# An antibody Fv against an immunity protein 35 domain

The target was an immunity protein 35 domain-containing protein from Betaproteobacteria, possibly a single domain of it.

Target sequence: MTLDLSAAKRLALEYLAEQQAQPGGVPCAIVDSRVVEDNEGWYFAYQSVEFLTTGDINASLVGNWPVFVSRDGLRVGPRRPDKLR

Starting Fv: VH: DVQLQESGPSLVKPSQTLSLTCSVTGDSITSNSWSWIRKFPGNRLEYMGYVNKGGEAHYNPSLKSRISITRDTSKNQYYLDLNSVTTEDTATYYCANNSSIYWGQGTLVTVSA VL: DIVLTQSPATLSVTPGNSVSLSCRASQSVENLLHWYQQKSHESPRLLIKAASNLLSGIPSRFSGSGSGTDFTLSINSVETEDFGMYFCQQLLESPFTFGGGTKLEIK

Structure prediction before any mutation:
């Protein structure tokens, strides 16, 4: 089974929701203009909701890898895109 | 109310280190992030970097080999050090808080032999 | 780096008329774009954050619009104190680059 972008994005959002529920987690959103796709799947860059709504540098996440979602949906988690590896 | 004031030399020789201080009143240096921004002759602004609440510095990649931003929580001050300056570093230097609502008055630093 | 191109470079206007200033980004910055005013011998003054949010204390004749790559600062019925430089800045990704500025001057 091969996902489309919408289904892959839903899996990425589920992953982020799990991370947000951890102690010290913050609400996050996908930066839609920075989604990258390759033959293995999609890379969903994300940032804190507070930073995306306010521009407050205090709220900015740094060093966070995109959420990767494989085309079959069986691999979901942080992964560096090939161009940056 | 929050106030920021830049201080330091107005003239620096090429190859030396430009060192500036920003003194903050009305807020704790540890409760915010604090930036350095400079304005070149000809009205070009450049974001240089910031130090966050935890004391970690983040720099413009174009300056990363030469720049250091640090703070002293006991004096409620933060600092800019820019190494190996050239005449192209002549600019007005501003300190500002993370939201860019509060800015210092700016200090002109001229790099000249 | 994200390049912000402001146009026009200079805008001459008679007080009482309305103007629009353009800022275009080389790639999407979502809505994370700030507008600043800088008058001679003063520090920059934040007018609008996140494309359209007018800061408290800024006159309501200022407004911002746009998202993605095309942004506009509008000044309805320009007043004499409005003359000076206007800059946009993106805050989506480091380095948080500025546009080259638009000079607003009396016609």
């Amino acid at each position: 089974m091969t996902l489309d972008l919408s289904a892959a994005k839903r899996l990425a959002l589920e992953y982020l929701a799990e991370q947000q529920a951890q102690p010290g987690g913050v609400p996050c959103a996908i930066v839609d203009s920075r989604v990258v796709e390759d033959n293995e799947g999609w890379y969903f860059a994300y940032q804190s909701v507070e930073f995306l709504t306010t521009g407050d540098i205090n709220a900015s996440l740094v060093g966070n890898w995109p959420v990767f979602v494989s085309r079959d949906g069986l691999r979901v988690g942080p992964r560096r895109p090939d161009k940056l590896r | 109310d929050v106030q920021l004031q830049e201080s330091g030399p107005s003239l620096v020789k090429p190859s030396q280190t430009l060192s500036l201080t920003c003194s903050v009143t009305g807020d704790s240096i540890t409760s915010n992030s604090w930036s350095w921004i400079r304005k070149f002759p000809g009205n070009r602004l450049e974001y240089m970097g910031y130090v966050n609440k935890g004391g970690e510095a983040h720099y413009n990649p174009s300056l990363k080999s030469r720049i250091s931003i640090t703070r002293d929580t006991s004096k409620n001050q933060y600092y800019l050090d820019l190494n190996s300056v050239t005449t192209e570093d002549t600019a007005t230097y501003y300190c500002a808080n993370n939201s860019s609502i509060y800015w210092g008055q700016g200090t002109l630093v001229t790099v000249s032999a | 780096d994200i390049v912000l191109t402001q146009s026009p470079a200079t805008l001459s206007v008679t007080p009482g008329n309305s103007v629009s200033l353009s800022c275009r980004a080389s790639q999407s910055v979502e809505n994370l774009l700030h507008w600043y005013q800088q008058k001679s011998h003063e520090s920059p003054r934040l007018l609008i954050k996140a494309a359209s949010n007018l800061l408290s204390g800024i006159p309501s004749r200022f407004s911002g619009s746009g998202s993605g790559t095309d942004f506009t600062l509008s000044i309805n019925s320009v007043e004499t104190e409005d003359f000076g430089m206007y800059f946009c800045q993106q805050l989506l990704e480091s380095p948080f680059t500025f546009g080259g500025g638009t000079k607003l001057e009396i016609k």

The site comprised target loop residues Val31 to Arg34, Gly55, Asp56, Ser60 and Val62, and helical residues Phe51 to Thr54, Ile57 and Asn58. Numbering runs sequentially along each chain, not by an antibody scheme. Every structure and outcome here was computed, and nothing was measured in a laboratory.

## 1. Heavy-chain Asn98

Relative to the starting design, serine in place of heavy-chain Asn98 was predicted to bind far better. Like asparagine, this CDR-H3 serine hydrogen-bonded to target Asp56 and packed against Ile57 and Asn58, but it added a backbone-to-backbone hydrogen bond with Ile57. The shorter side chain probably let the main chains approach, and the swap was carried forward.

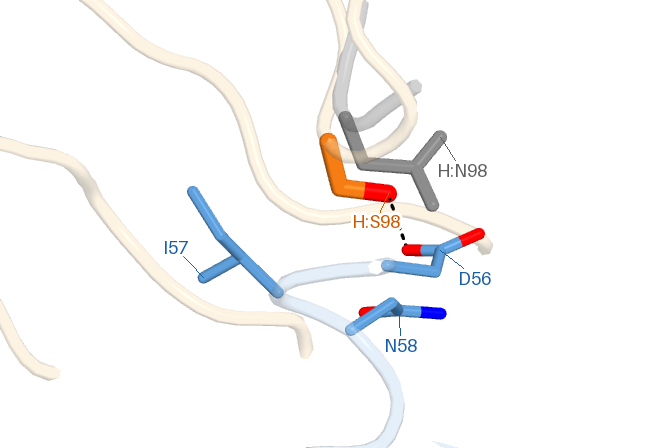
Heavy-chain Asn98 (gray) and its replacement serine (orange), with target Asp56, Ile57 and Asn58 (blue). In every panel, a dashed line is a polar contact in that particular model; a bond that most other predictions lack is treated as absent in the text.

## 2. Light-chain Glu93

With tryptophan in place of light-chain Glu93, the modelled grip was much looser. The CDR-L3 salt bridge to target Arg34 gave way to simple packing, and light-chain Gln27 and Ser28 lost their hydrogen bonds to that arginine. Light-chain Glu30 gained contacts nearby, but these apparently could not replace the charge pairing.

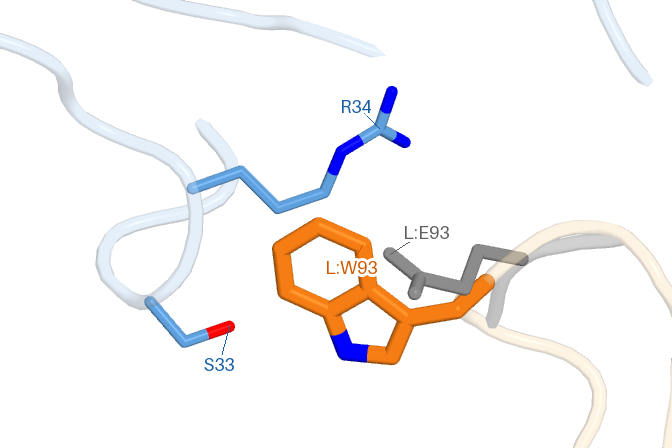
Tryptophan in place of light-chain Glu93, with target Ser33 and Arg34.

## 3. Heavy-chain Asn32

The candidate with lysine in place of heavy-chain Asn32 was expected to bind less tightly than the best design so far. Both CDR-H1 residues only grazed target Asn58, so the contacts did not explain the loss.

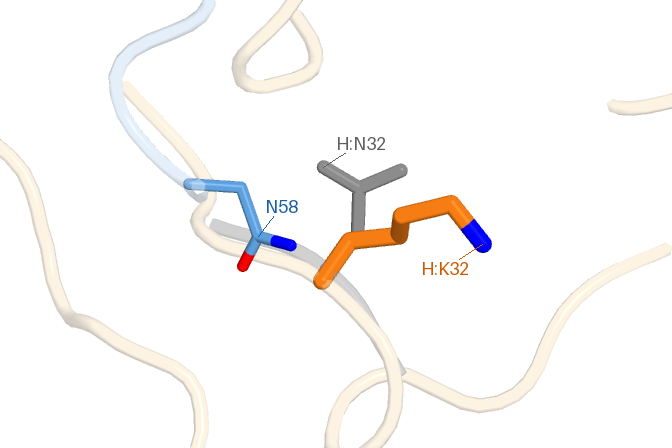
Lysine in place of heavy-chain Asn32, with target Asn58.

## 4. Heavy-chain Ser33

Arginine in place of heavy-chain Ser33 was predicted to bind far worse. The CDR-H1 serine had hydrogen-bonded to target Asn58 through both backbone and side chain. Arginine kept the backbone bond and reached target Ile57 and Ser60, but gave up the side-chain bond to Asn58, while heavy-chain Ser98 lost its backbone bond to Ile57. Despite the new contacts, the long side chain seemed a poor fit.

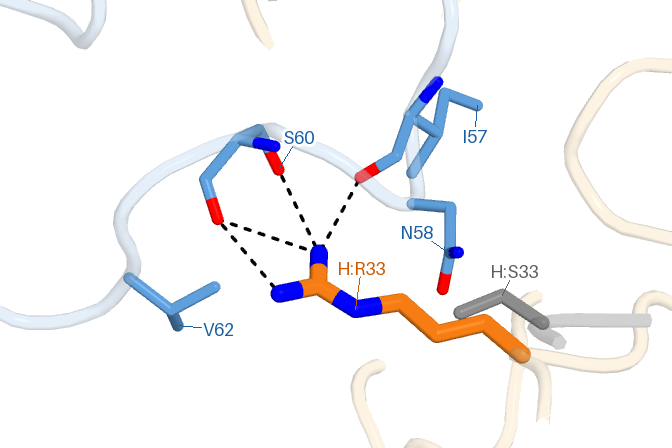
Arginine in place of heavy-chain Ser33, with target Ile57, Asn58, Ser60 and Val62.

## 5. Light-chain Ser28

Threonine in place of light-chain Ser28 loosened the computed grip. The backbone hydrogen bond to target Arg34 survived, but light-chain Glu30 and Leu92 lost their packing on target Val31, with Glu30 now packing against Ser33. Branching next to the backbone may have nudged CDR-L1.

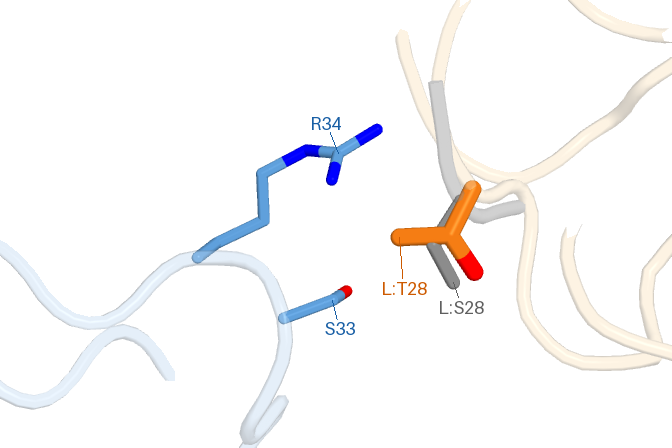
Threonine in place of light-chain Ser28, with target Ser33 and Arg34.

## 6. Heavy-chain Tyr50

With leucine in place of heavy-chain Tyr50, the Fv was expected to bind much less tightly. The CDR-H2 tyrosine had packed against target Ile57, whereas the variant could not be docked with confidence. Leucine is hydrophobic, but may lack the reach and flat face needed here.

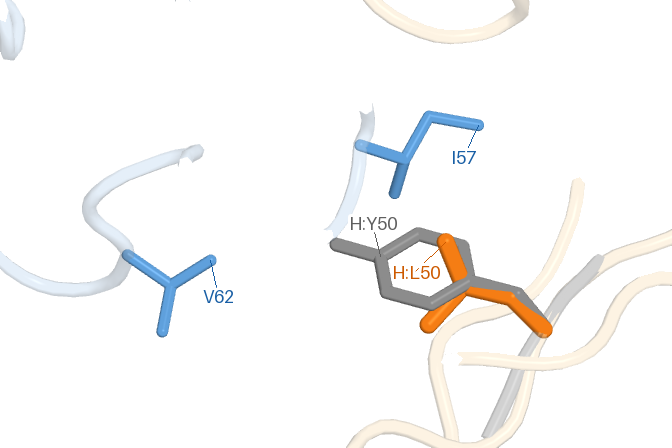
Leucine in place of heavy-chain Tyr50, laid onto the earlier design's pose, with target Ile57 and Val62.

## 7. Light-chain Ala50

Relative to the best design so far, asparagine in place of light-chain Ala50 was predicted to bind far worse. The CDR-L2 alanine had rested against target Thr54. Asparagine instead hydrogen-bonded to the backbone of target Leu52 and Thr53, and light-chain Leu32 came away from target Phe51. The new bonds probably cost more in packing than they returned.

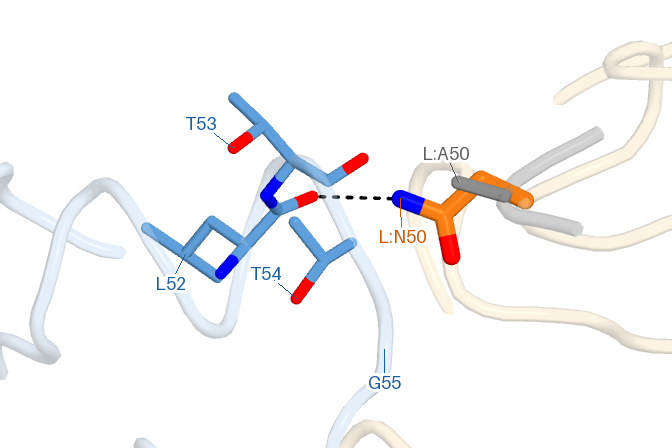
Asparagine in place of light-chain Ala50, with target Leu52, Thr53, Thr54 and Gly55.

## 8. Light-chain His34

Serine in place of light-chain His34 gave a much looser modelled grip. The CDR-L1 histidine had packed against target Gly55, while serine made no lasting contact. On the heavy chain, Asn32 gained a hydrogen bond to target Asn58, but Ser98 lost its bond to Asp56, and Ser33 and Tyr47 lost packing. Because glycine offers no side chain, the antibody probably had to supply the bulk.

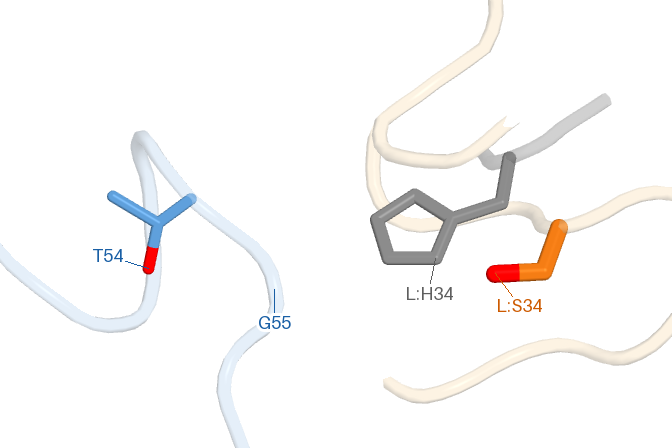
Serine in place of light-chain His34, with target Thr54 and Gly55.

## 9. Light-chain Leu92

The candidate with threonine in place of light-chain Leu92 was expected to bind much less tightly. The CDR-L3 leucine had lain against target Val31, and with threonine no reliable pose emerged. A shorter, more polar side chain presumably covered the valine poorly.

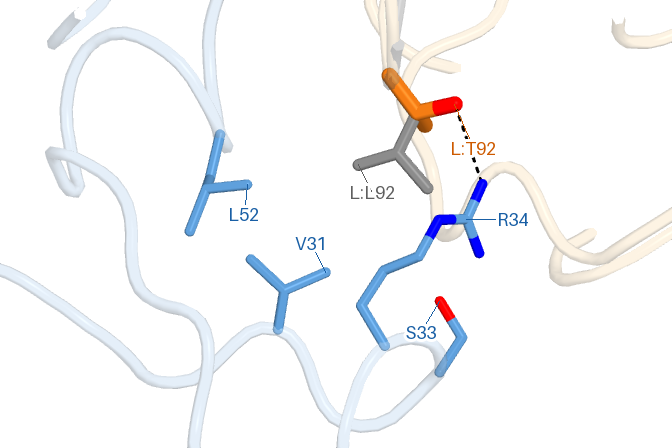
Threonine in place of light-chain Leu92, with target Val31, Ser33, Arg34 and Leu52.

## 10. Heavy-chain Asn32 and light-chain Leu32

Aspartate in place of heavy-chain Asn32, together with tyrosine in place of light-chain Leu32, was predicted to bind far worse. The asparagine had only brushed target Asn58, while the CDR-L1 leucine had packed against Phe51 and Leu52. The variant found no convincing pose. Tyrosine may have crowded that hydrophobic patch, but neither swap could be blamed alone.

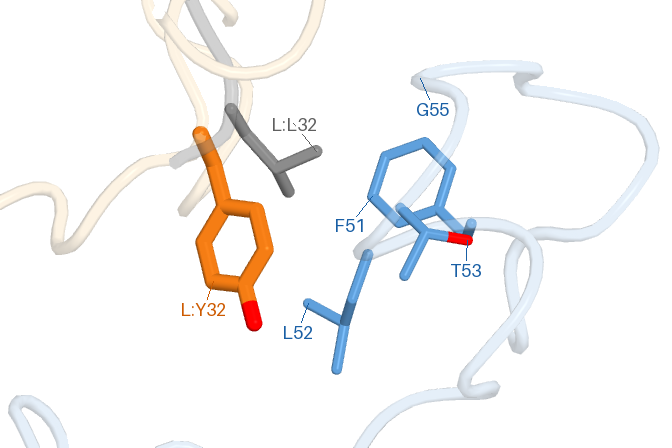
Tyrosine in place of light-chain Leu32, with target Phe51, Leu52, Thr53 and Gly55.

## 11. Heavy-chain Ser31 and Ser35

Proline in place of heavy-chain Ser31, with glycine in place of heavy-chain Ser35, tightened the computed grip. These CDR-H1 serines had made only glancing contact with target Asn58 and Ile57, respectively. Pro31 now hydrogen-bonded to Asn58 through its backbone, Gly35 made no persistent contact, and heavy-chain Lys53 traded packing on Asn58 for a bond to its backbone. The loop may have settled more favorably, though the two contributions could not be separated. Both swaps joined Ser98 in the best design so far.

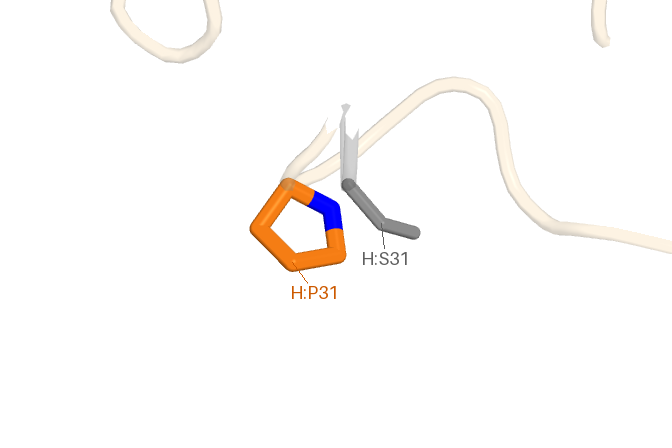
Proline in place of heavy-chain Ser31, with no target residue near enough to be drawn.

## 12. Heavy-chain Ser33

On this new background, arginine in place of heavy-chain Ser33 was expected to bind less tightly. It again reached target Ile57 and Ser60 at the expense of serine's side-chain bond to Asn58. Heavy-chain Asn32 gained a bond to Asn58, but Pro31 lost its own. On both backgrounds, then, arginine seemed to unsettle a neighbor's backbone bond.

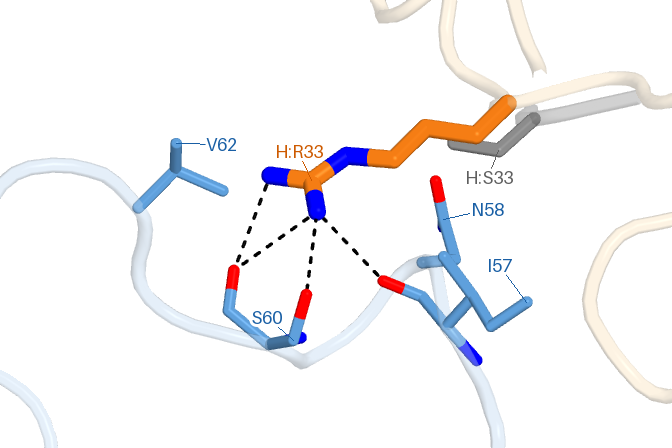
Arginine in place of heavy-chain Ser33, with target Ile57, Asn58, Ser60 and Val62.

## 13. Light-chain Leu32

Glutamate in place of light-chain Leu32 was predicted to bind far worse. Leucine had covered target Phe51 and Leu52, and the variant could not be placed reliably. Burying a carboxylate against those nonpolar side chains would likely be costly.

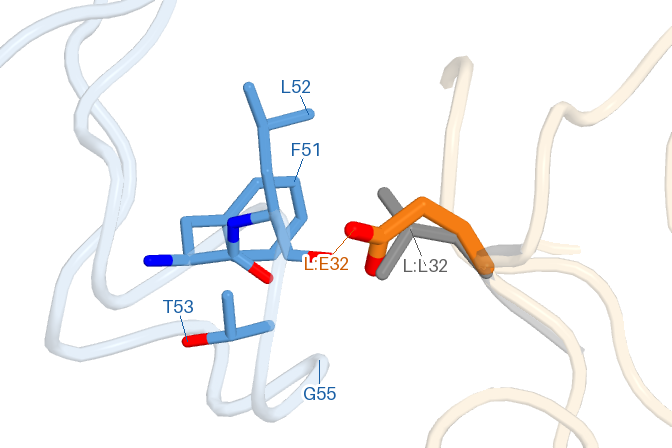
Glutamate in place of light-chain Leu32, laid onto the earlier design's pose, with target Phe51, Leu52, Thr53 and Gly55.

## 14. Light-chain Ser28

With glutamate in place of light-chain Ser28, the modelled grip was about the same, and serine was retained. Glutamate kept the backbone bond to target Arg34 and added packing on Ser33, while light-chain Gln27 lost its bond to Arg34. This suggested that threonine's earlier problem had been branching rather than size.

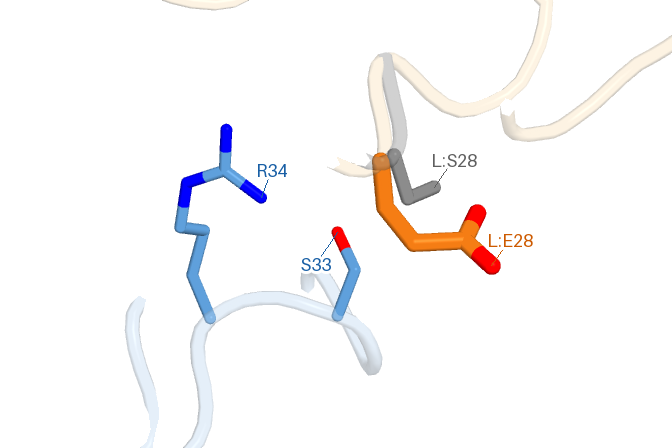
Glutamate in place of light-chain Ser28, with target Ser33 and Arg34.

## 15. Heavy-chain Ser98

The candidate with aspartate in place of heavy-chain Ser98 was expected to bind much less tightly. It kept the backbone bond to target Ile57, but the hydrogen bond to Asp56 became a close approach of like charges. Light-chain Lys49 gained a salt bridge to Asp56, while light-chain His34 left target Gly55 and heavy-chain Lys53 lost its bond to Asn58. Repulsion was the likely cause, since neutral asparagine and serine had both bonded to Asp56.

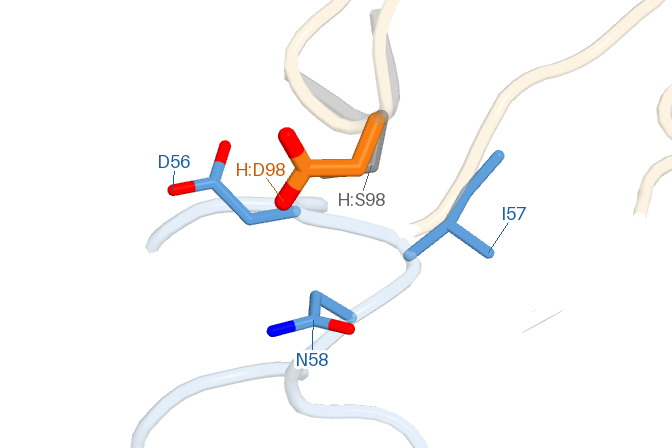
Aspartate in place of heavy-chain Ser98, with target Asp56, Ile57 and Asn58.

## What the target wants

The best design overall was candidate 11, carrying heavy-chain Pro31, Gly35 and Ser98. It was predicted to bind far better than the start, with moderate confidence in its modelled interface.

Final Fv: VH: DVQLQESGPSLVKPSQTLSLTCSVTGDSITPNSWGWIRKFPGNRLEYMGYVNKGGEAHYNPSLKSRISITRDTSKNQYYLDLNSVTTEDTATYYCANSSSIYWGQGTLVTVSA VL: DIVLTQSPATLSVTPGNSVSLSCRASQSVENLLHWYQQKSHESPRLLIKAASNLLSGIPSRFSGSGSGTDFTLSINSVETEDFGMYFCQQLLESPFTFGGGTKLEIK

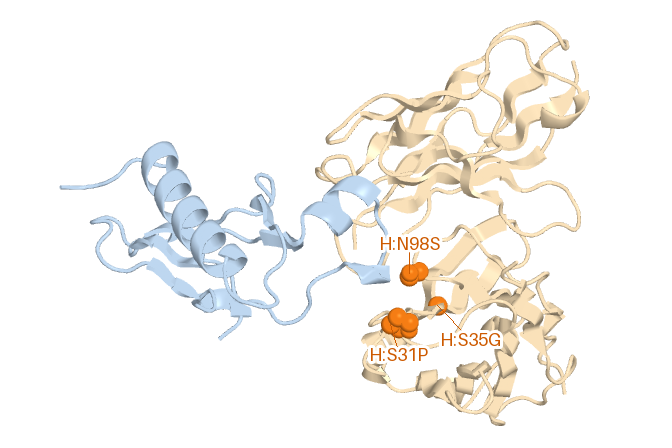
The final complex, with the target pale blue, the Fv pale orange and the side chains that differ from the start as orange spheres.

Around target Asp56, Ile57 and Asn58, the predictions favored small, neutral hydrogen-bonding side chains at heavy-chain 33 and 98, an aromatic ring at heavy-chain 50, and heavy-chain Pro31 and Gly35 as a pair. On the light chain, they favored leucine at 32 against target Phe51 and Leu52, leucine at 92 against Val31, a small alanine at 50 against Thr54, histidine's bulk at 34 over Gly55, and an acid at 93 for Arg34. Light-chain 28 bonded through its backbone and accepted serine or glutamate, but threonine less well.

The predictions argued against a negative charge beside target Asp56, long basic side chains at heavy-chain 32 or 33, and polar replacements at the hydrophobic contacts. Extra hydrogen bonds did not pay in the models when they displaced existing packing or backbone bonds.